The binder covers a largely loop-built surface of an ABC transporter domain-containing protein, where leucines and aromatic side chains lie among polar residues, with helices around the edges. The binder is a 117-residue nanobody, numbered sequentially rather than by an antibody scheme.

Target sequence: MIKISDLTVKYKNEKAIDSLSLSIEKGKTYAIIGKSGCGKTTLLYTIAGLISNYEGKLEIEGETSLILQNLGLFNWFTVYKNIELGLNKYKFTKKQKEKLVNDVLKELDLLSFKNKYPKELSGGQKQRVAIARTIISNPETLLLDEATSALDSINKEKIQDLLLDIKDKRNNTMILVTHSIEEAVFLGEYIVVMKDGKIHSIINNRYFGDKDIRKKQEYIEICNEVRGKLYD

Starting nanobody: EVQLVESGGGLVQPGRSLTLSCAASGSILQVYQTGWYRQAPGKQRELVAAIALYGIMYADSVKGRFTISRDNAKNSIYLQMNSLRPEDTALYYCARYADYEYLELYWGQGTQVTVSS

Co-folded model of the target and the binder:
């Protein structure tokens, strides 16, 4: 459960977030979409605790973990060591860390790459490493900052499918920021349209979780509804 | 584009301390992997310390002597260098990842640190 009450965030006397209120239900996926400059990244980073100078109230149950658009991988660390960083703020023994890292490497089909460096990976593999680092601590809430934006359409869909699988297995709360209508409709159970630092509308995606939805008329209908809200 | 401006270099005696700073223009620095690199004459540029959202890394040669930190309000990173040795003499660069498609680094112009006995 995340509850946001009258949140205001300013940069140089301009309101990036303007008295925004939103409740995030436990175990649900919220896709935040809007035009550049609407405040979606500011909102995500405030929930992640990266922005602390705000007005209003922010109540967060449990731990959050953030996947950055730039992924934040250390080029000098192996895949194994990059993933292990996700456990740094916790008190695990070496044996516990080793088990957790190996388990998540298997879950994300990265075991054969554990001794490789990020430079040796495809874009999709780098994203799997960043996802592994984020989920290894089993956080209550996953925060995704345009995590698939650099991928081609085929690899983007593979990562989106993986995110749904993780959601199904771990029942995390997910909040993702995206500029892609198609991604918001595929991943979002609720689609939050933002404009000018405010929530414009929230669309309940009745077809959330259907991995075949991209082939169906319902997908087009919801995409068109989102597009209408973005431009109205 | 991102610009990185280093400062704080100079000539110091062995065993003394020095603080380097790097100010970045642009967006929130804390969401990027950033750090300090150094290049001694005739040697390759090497990582000294890096700070990212997910952790901090130090080169073995500086562990226990150097501390990297970040001031998010000033959009700056710092390198506190204690117990300086002549082998720490180098041109020190601030660096930040530019983009994640290929993890390119934006570099500062560098600040000279000279440790002379």
């Amino acid at each position: 459960m995340i509850k946001i009450s009258d949140l205001t965030v300013k940069y140089k006397n301009e309101k990036a977030i303007d008295s925004l209120s939103l409740s995030i239900e436990k175990g649900k996926t919220y896709a935040i979409i809007g035009k550049s400059g609407c405040g979606k990244t500011t909102l995500l980073y405030t929930i992640a605790g990266l922005i602390s100078n705000y007005e209003g109230k922010l109540e967060i149950e449990g731990e959050t973990s953030l996947i950055l658009q730039n992924l934040g991988l250390f080029n000098w660390f192996t895949v194994y060591k990059n993933i292990e960083l996700g456990l740094n703020k916790y008190k695990f023994t070496k044996k516990q860390k080793e088990k957790l890292v190996n388990d998540v490497l298997k879950e994300l089909d990265l075991l054969s790459f554990k001794n490789k460096y990020p430079k040796e990976l495809s874009g999709g593999q780098k994203q799997r490493v960043a996802i592994a680092r984020t989920i290894i601590s089993n956080p209550e809430t996953l925060l995704l900052d345009e995590a698939t934006s650099a991928l081609d359409s085929i690899n983007k869909e593979k990562i989106q499918d993986l995110l749904l699988d993780i959601k199904d297995k771990r029942n995390n709360t997910m909040i993702l920021v995206t500029h892609s209508i198609e991604e918001a409709v595929f991943l979002g159970e609720y689609i939050v349209v933002m404009k000018d630092g405010k929530i414009h509308s929230i669309i309940n995606n009745r077809y959330f979780g259907d991995k075949d939805i991209r082939k169906k008329q319902e997908y087009i209908e919801i995409c068109n509804e989102v597009r209408g809200k973005l431009y109205d | 584009e991102v610009q990185l401006v280093e400062s704080g270099g100079g000539l110091v005696q062995p065993g003394r301390s020095l603080t380097l700073s790097c100010a970045a223009s642009g967006s929130i620095l804390q969401v990027y992997q950033t750090g300090w690199y150094r290049q001694a004459p005739g040697k390759q540029r090497e990582l000294v310390a890096a700070i990212a959202l997910y952790g901090i890394m130090y080169a073995d040669s500086v562990k226990g002597r150097f501390t990297i930190s970040r001031d998010n309000a000033k959009n700056s990173i710092y390198l506190q260098m204690n117990s300086l040795r002549p082998e720490d003499t180098a041109l020190y660069y601030c660096a930040r990842y530019a983009d994640y498609e290929y993890l390119e680094l934006y570099w500062g112009q560098g600040t000279q640190v000279t440790v002379s006995s």

Nothing here is measured in a lab: the structures are predicted, and each effect is judged by how the prediction model rates the interface.

At the start, CDR1 lies against target Tyr45, Leu50 and Leu68, CDR2 spans from target Leu50 to the aromatic patch of Phe74, Trp76 and Phe77, and CDR3 meets target Gln69 to Leu71 and Asn75. Each step is made on, and compared with, the best design so far, called the template.

## Step 1: A52V/Y100F

Binder Ala52 in CDR2 rests on target Phe74, and Tyr100 in CDR3 lies against target Gln69, Asn70, Leu71 and Ala150. The pair scores below the template. No reliable pose emerges, so crowding by valine and loss of the tyrosine hydroxyl are only possible causes.

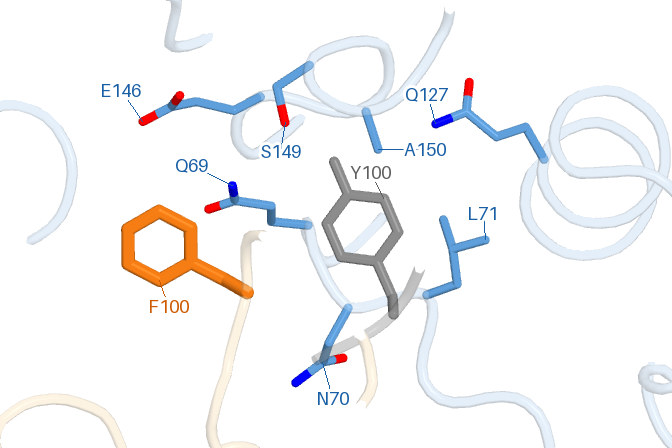
Y100F laid onto the earlier pose near target Gln69, Asn70, Leu71 and Ala150, with the old side chain gray, the new one orange and target residues blue. In every panel, a dashed line is a polar contact in that particular model; the description keeps to bonds found in a majority of the models.

## Step 2: Y32F/L53T

Binder Tyr32 in CDR1 grazes target Asn70, while Leu53 in CDR2 sits against target Leu50 and Leu68. The calculation disfavors this variant and cannot place it with confidence. A small, polar threonine may suit two leucines poorly, though neither substitution is tested alone.

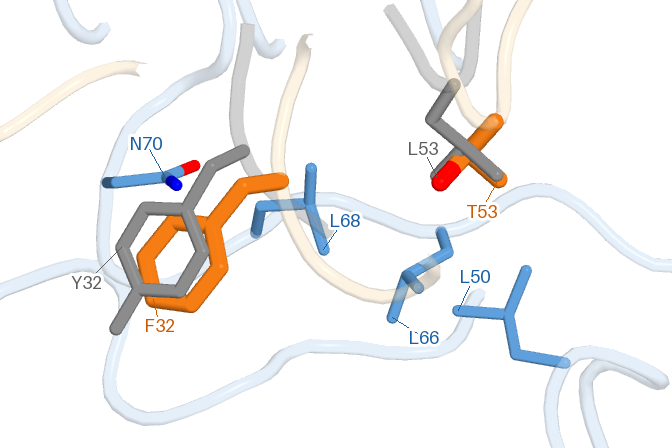
L53T and Y32F with target Leu50, Leu66, Leu68 and Asn70.

## Step 3: Y54E/M57K

In CDR2, Tyr54 hydrogen-bonds to the backbone of target Leu66 and touches Leu68, Leu85 and Arg133. Binder Met57 covers the aromatic patch. The variant is expected to be a weaker binder. Its pose is uncertain, but putting charges against two mostly nonpolar surfaces is plausibly costly.

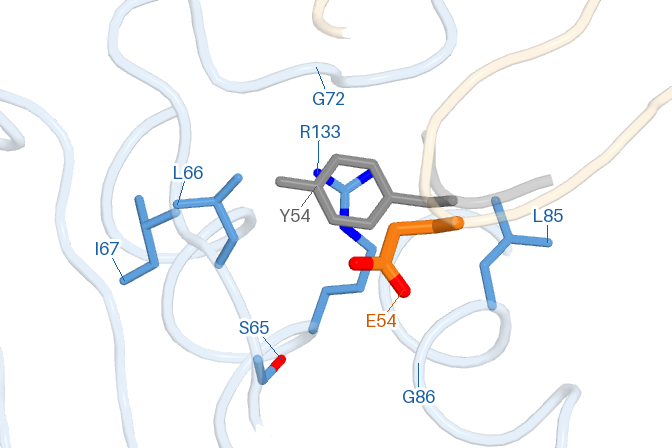
Y54E with target Leu66, Leu85 and Arg133.

## Step 4: Q33F

Gln33 in CDR1 contacts target Phe74. Phenylalanine here is expected to hurt. There is no dependable pose to inspect, but a rigid ring may be too large for the space beside the target loop.

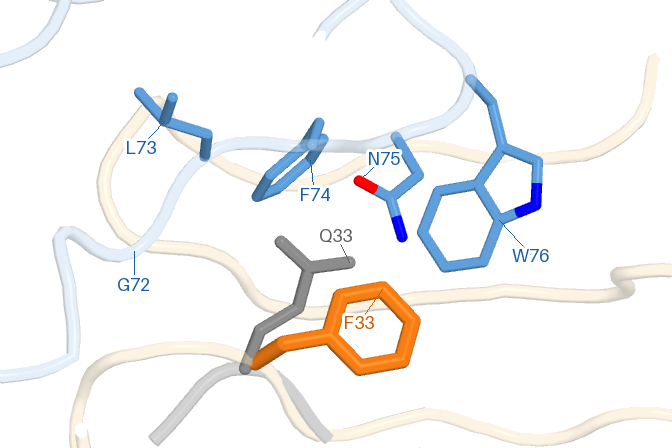
Q33F laid onto the earlier pose, beside target Gly72 through Trp76.

## Step 5: I28L

Ile28 in CDR1 leans on target Ile51. Leucine scores about level with the template and is not kept. It only brushes target Tyr45 and Ile51, while binder Tyr97 picks up target Trp76. The exact shape of residue 28 seems to matter little.

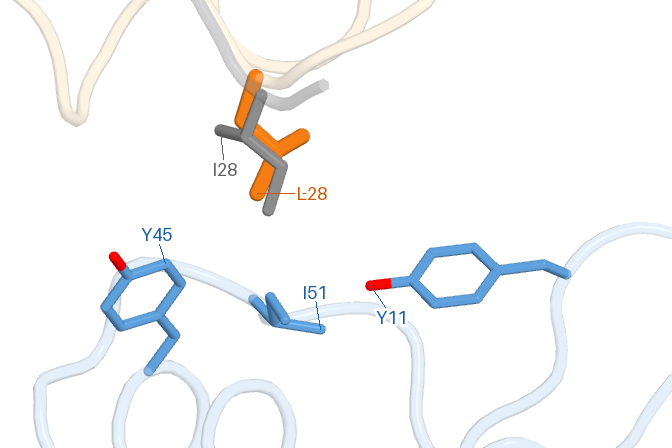
I28L with target Tyr11, Tyr45 and Ile51.

## Step 6: A52D/Y54E

Binder Ala52 touches target Phe74, and binder Tyr54 occupies the site formed by target Leu68, Leu85 and Arg133. The double substitution is disfavored, and the model settles on no trustworthy arrangement. Stripping water from carboxylates probably costs more than the nearby arginine could repay.

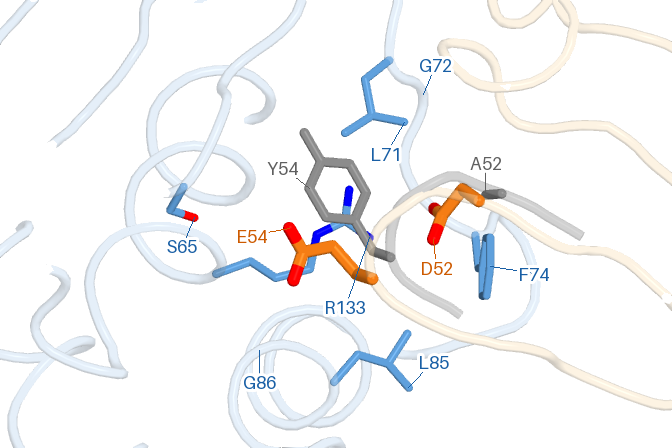
Y54E and A52D with target Phe74, Leu85 and Arg133.

## Step 7: Q33V/Y97N

Binder Gln33 meets target Phe74, and Tyr97 in CDR3 hydrogen-bonds to target Asn75. This variant scores far above the template and replaces it.

Val33 nestles against target Gly72, Phe74 and Trp76, whereas Asn97 only skims target Asn70. A compact hydrophobic residue likely fits this loop better than glutamine or phenylalanine. Removing the bulky Tyr97 could matter too, so the credit stays with the pair.

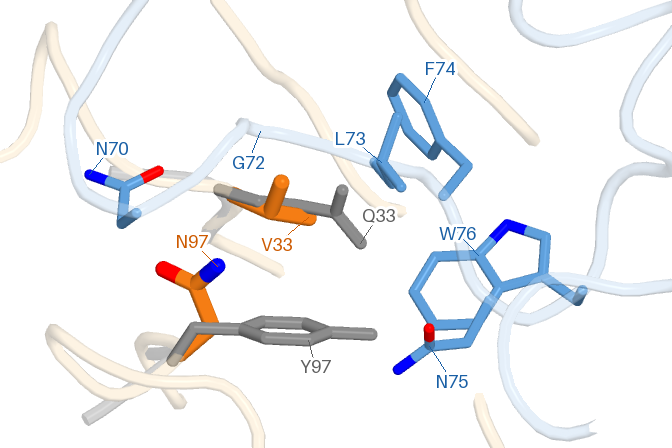
Q33V and Y97N with target Asn70, Gly72, Phe74, Asn75 and Trp76.

## Step 8: Y32A

In the new template, binder Tyr32 lies against target Asn70. Trimming it to alanine is expected to weaken binding. Ala32 hardly reaches that asparagine, and a new contact between binder Tyr102 and target Asn75 apparently fails to make up for the missing ring.

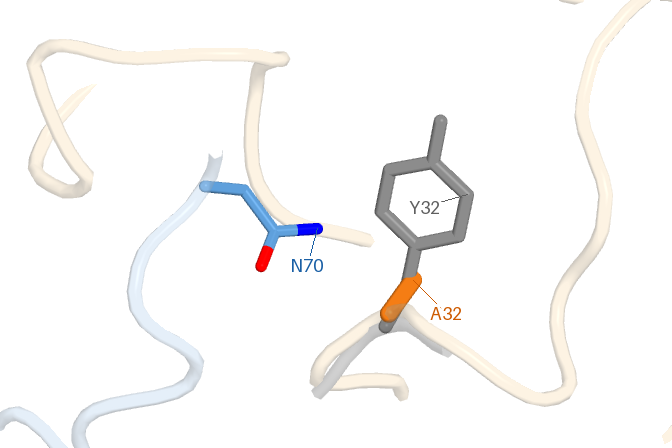
Y32A beside target Asn70.

## Step 9: G55R/D99K

Gly55 in CDR2 has marginal contact with target Phe74 and Asn88, as does Asp99 in CDR3 with target Gln69 and Asn70. The result falls far below the template, with no reliable pose. Arginine may not fit where glycine sits, or the charge reversal at 99 may be unwelcome. Light contact need not mean freedom to change.

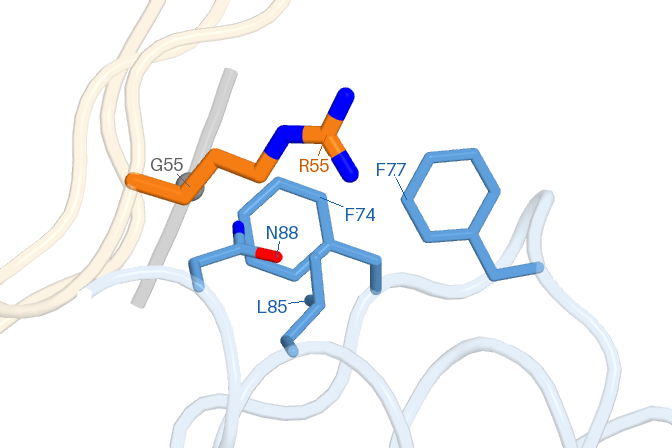
G55R with target Phe74, Phe77, Leu85 and Asn88.

## Step 10: G55D

Binder Gly55, just within reach of target Phe74 and Asn88, now changes alone. The calculation disfavors aspartate.

Asp55 touches target Phe74 and Leu85 and hydrogen-bonds to Asn88. However, binder Tyr54 loses its hydrogen bonds to target Leu66 and Arg133, along with its contact with Leu85. The added side chain seems to gain its contacts by displacing a more valuable neighbor.

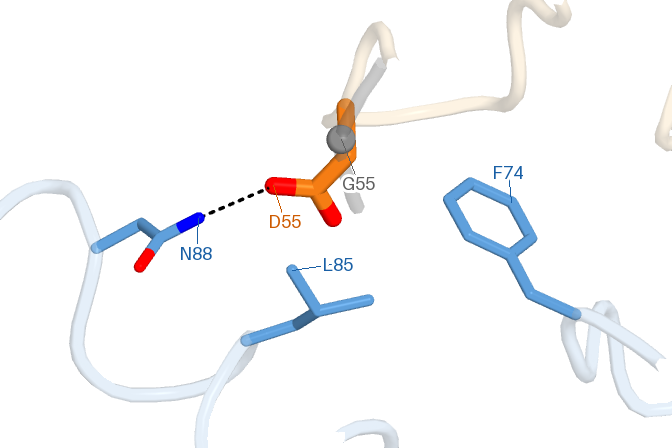
G55D with target Phe74, Leu85 and Asn88.

## Step 11: Y102P

Tyr102 in CDR3 has no consistent contact with the target. Proline is expected to help, and it joins the template.

Pro102 sits against target Asn70 and Leu71. Binder Asn97 gains a hydrogen bond to the backbone of target Asn70, and binder Leu103 reaches target Asn75. Proline restricts backbone motion, so it may hold CDR3 in a shape that matches this surface.

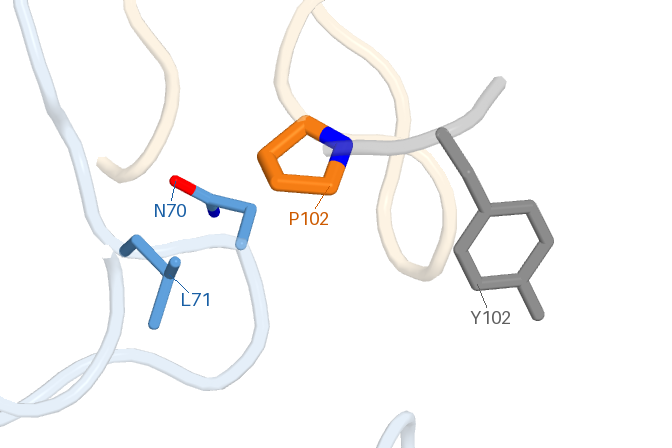
Y102P near target Asn70 and Leu71, with the old binder laid onto the new pose.

## Step 12: Y54W/A98H

Binder Tyr54 hydrogen-bonds to the backbone of target Leu66, touches Arg133 and makes a backbone hydrogen bond to Asn88. Ala98 in CDR3 grazes target Asn70. The calculation favors the pair, and both are carried forward.

Trp54 gives up the Leu66 bond, keeps the Asn88 bond and spreads over target Leu68, Gly72, Leu85 and Arg133. His98 still only grazes the target, though binder Asp99 and Tyr100 gain contact with target Gln69 and Ala150, respectively. The larger indole plausibly fills its site better, but His98 may contribute by adjusting CDR3.

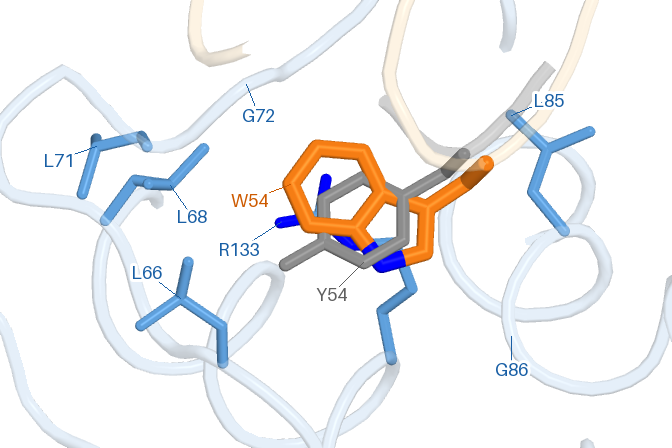
Y54W with target Leu68, Gly72, Leu85 and Arg133.

## Step 13: W54Y/M57K

Binder Trp54 covers target Leu68, Gly72, Leu85 and Arg133, while binder Met57 rests on target Trp76 and Phe77. Changing both is expected to give a weaker binder.

Tyr54 hydrogen-bonds to target Leu66 and Arg133 but leaves Gly72. Lys57 touches target Phe74 and Phe77 but not Trp76. Nonpolar coverage may be worth more here than extra hydrogen bonds, although the two effects cannot be separated.

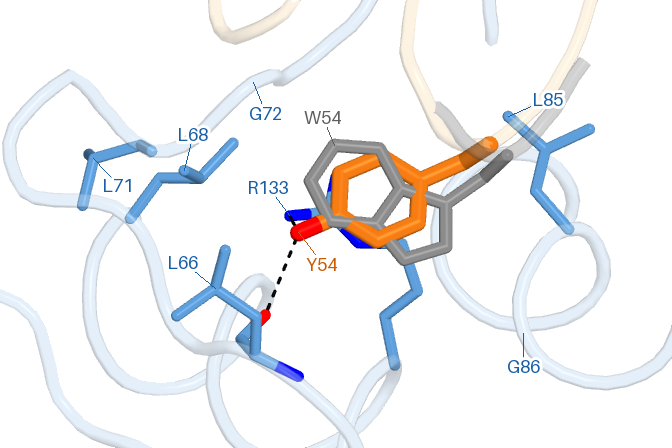
W54Y with target Leu66, Leu68, Leu85 and Arg133.

## Step 14: V31W/W54Y

Val31 in CDR1 contacts target Tyr45 and Leu68 and makes a backbone hydrogen bond to Asn70. Binder Trp54 again starts against target Leu68, Gly72, Leu85 and Arg133. This combination scores far below the template.

Trp31 trades target Leu68 for Leu50 and Ile51. Binder Gln30 loses target Leu50, and binder Asn97 loses its hold on target Asn70, while Tyr54 stays well engaged. The drop exceeds that of the previous step, which shares W54Y, suggesting that bulk at 31 disturbs the surrounding interface.

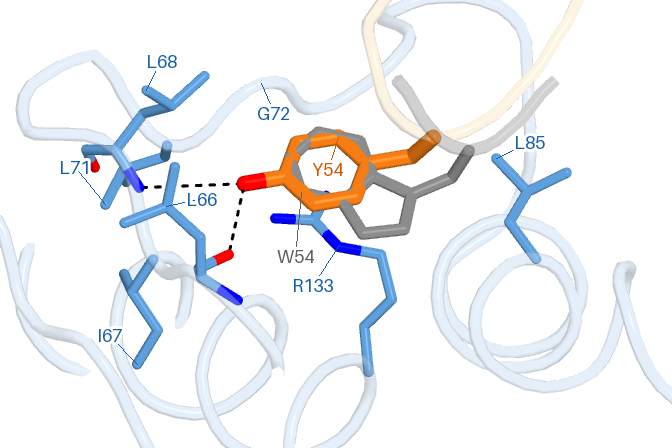
W54Y with target Leu66, Leu68, Gly72, Leu85 and Arg133.

## Step 15: L103N

Leu103 in CDR3 makes a backbone hydrogen bond to target Asn75 and lies among Asn75, Pro118, Lys119 and Lys126. Asparagine is expected to hurt. The hydrogen bond and the Pro118 contact disappear, and the other contacts become faint. Leucine probably suits the proline ring and the hydrocarbon stems of the lysines better than a polar amide does.

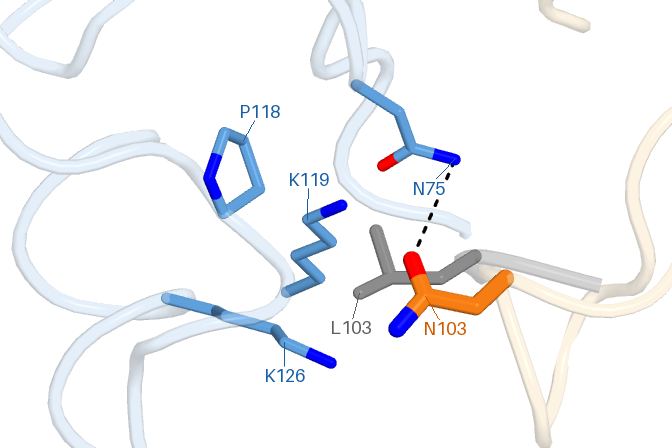
L103N with target Asn75, Pro118, Lys119 and Lys126.

## Step 16: L103E

The same binder Leu103, against target Asn75, Pro118, Lys119 and Lys126, becomes glutamate. The variant scores below the template. Glu103 forms a salt bridge with target Lys126 but gives up the other three partners, and binder Tyr100 loses target Ala150. The ion pair apparently cannot replace the broader packing.

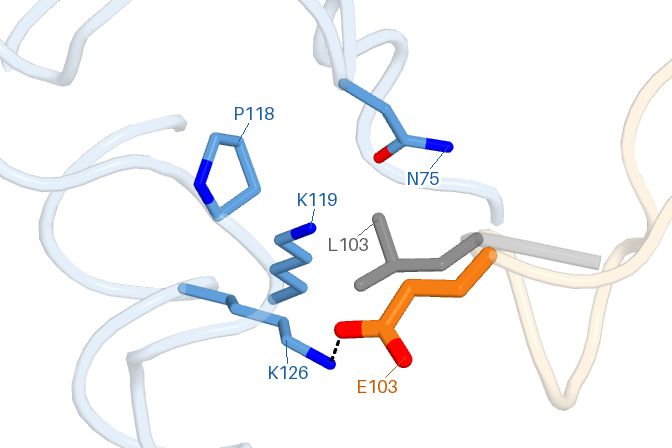
L103E with target Asn75, Pro118, Lys119 and Lys126.

## The resulting design

The best design is the template from step 12, carrying Q33V/Y54W/Y97N/A98H/Y102P. It scores far above the start, and its interface is predicted with confidence.

Final nanobody: EVQLVESGGGLVQPGRSLTLSCAASGSILQVYVTGWYRQAPGKQRELVAAIALWGIMYADSVKGRFTISRDNAKNSIYLQMNSLRPEDTALYYCARNHDYEPLELYWGQGTQVTVSS

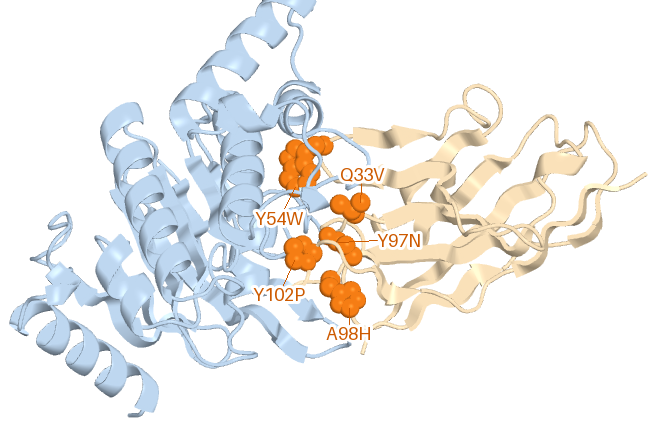
The whole final complex, with the target pale blue, the binder pale orange and the side chains that differ from the start as orange spheres.

## What this target wants

The predictions favor nonpolar side chains sized to each site. Over the target's aromatic patch, that means compact binder residues at 33, 50 and 52, with Leu47 and Met57 alongside. The site between target Leu68, Leu85 and Arg133 takes a large aromatic at binder position 54, tryptophan in the best design, with glycine next to it. Binder Val31 and Leu53 cover the area around target Tyr45 and Leu50.

Along target Gln69 to Leu71, the favored binder combines packing from Tyr32, Tyr100 and Pro102 with hydrogen bonds from Asn97, Tyr100 and the Val31 backbone. Leucine is preferred at binder position 103, even beside two target lysines.

The calculation disfavors phenylalanine at 33, alanine at 32, aspartate at 55 and asparagine or glutamate at 103. Paired substitutions also argue, less directly, against bulk at 31 and charges at 52, 54 or 57. On this surface, the predictions tend not to reward a new hydrogen bond or salt bridge that comes at the expense of existing packing.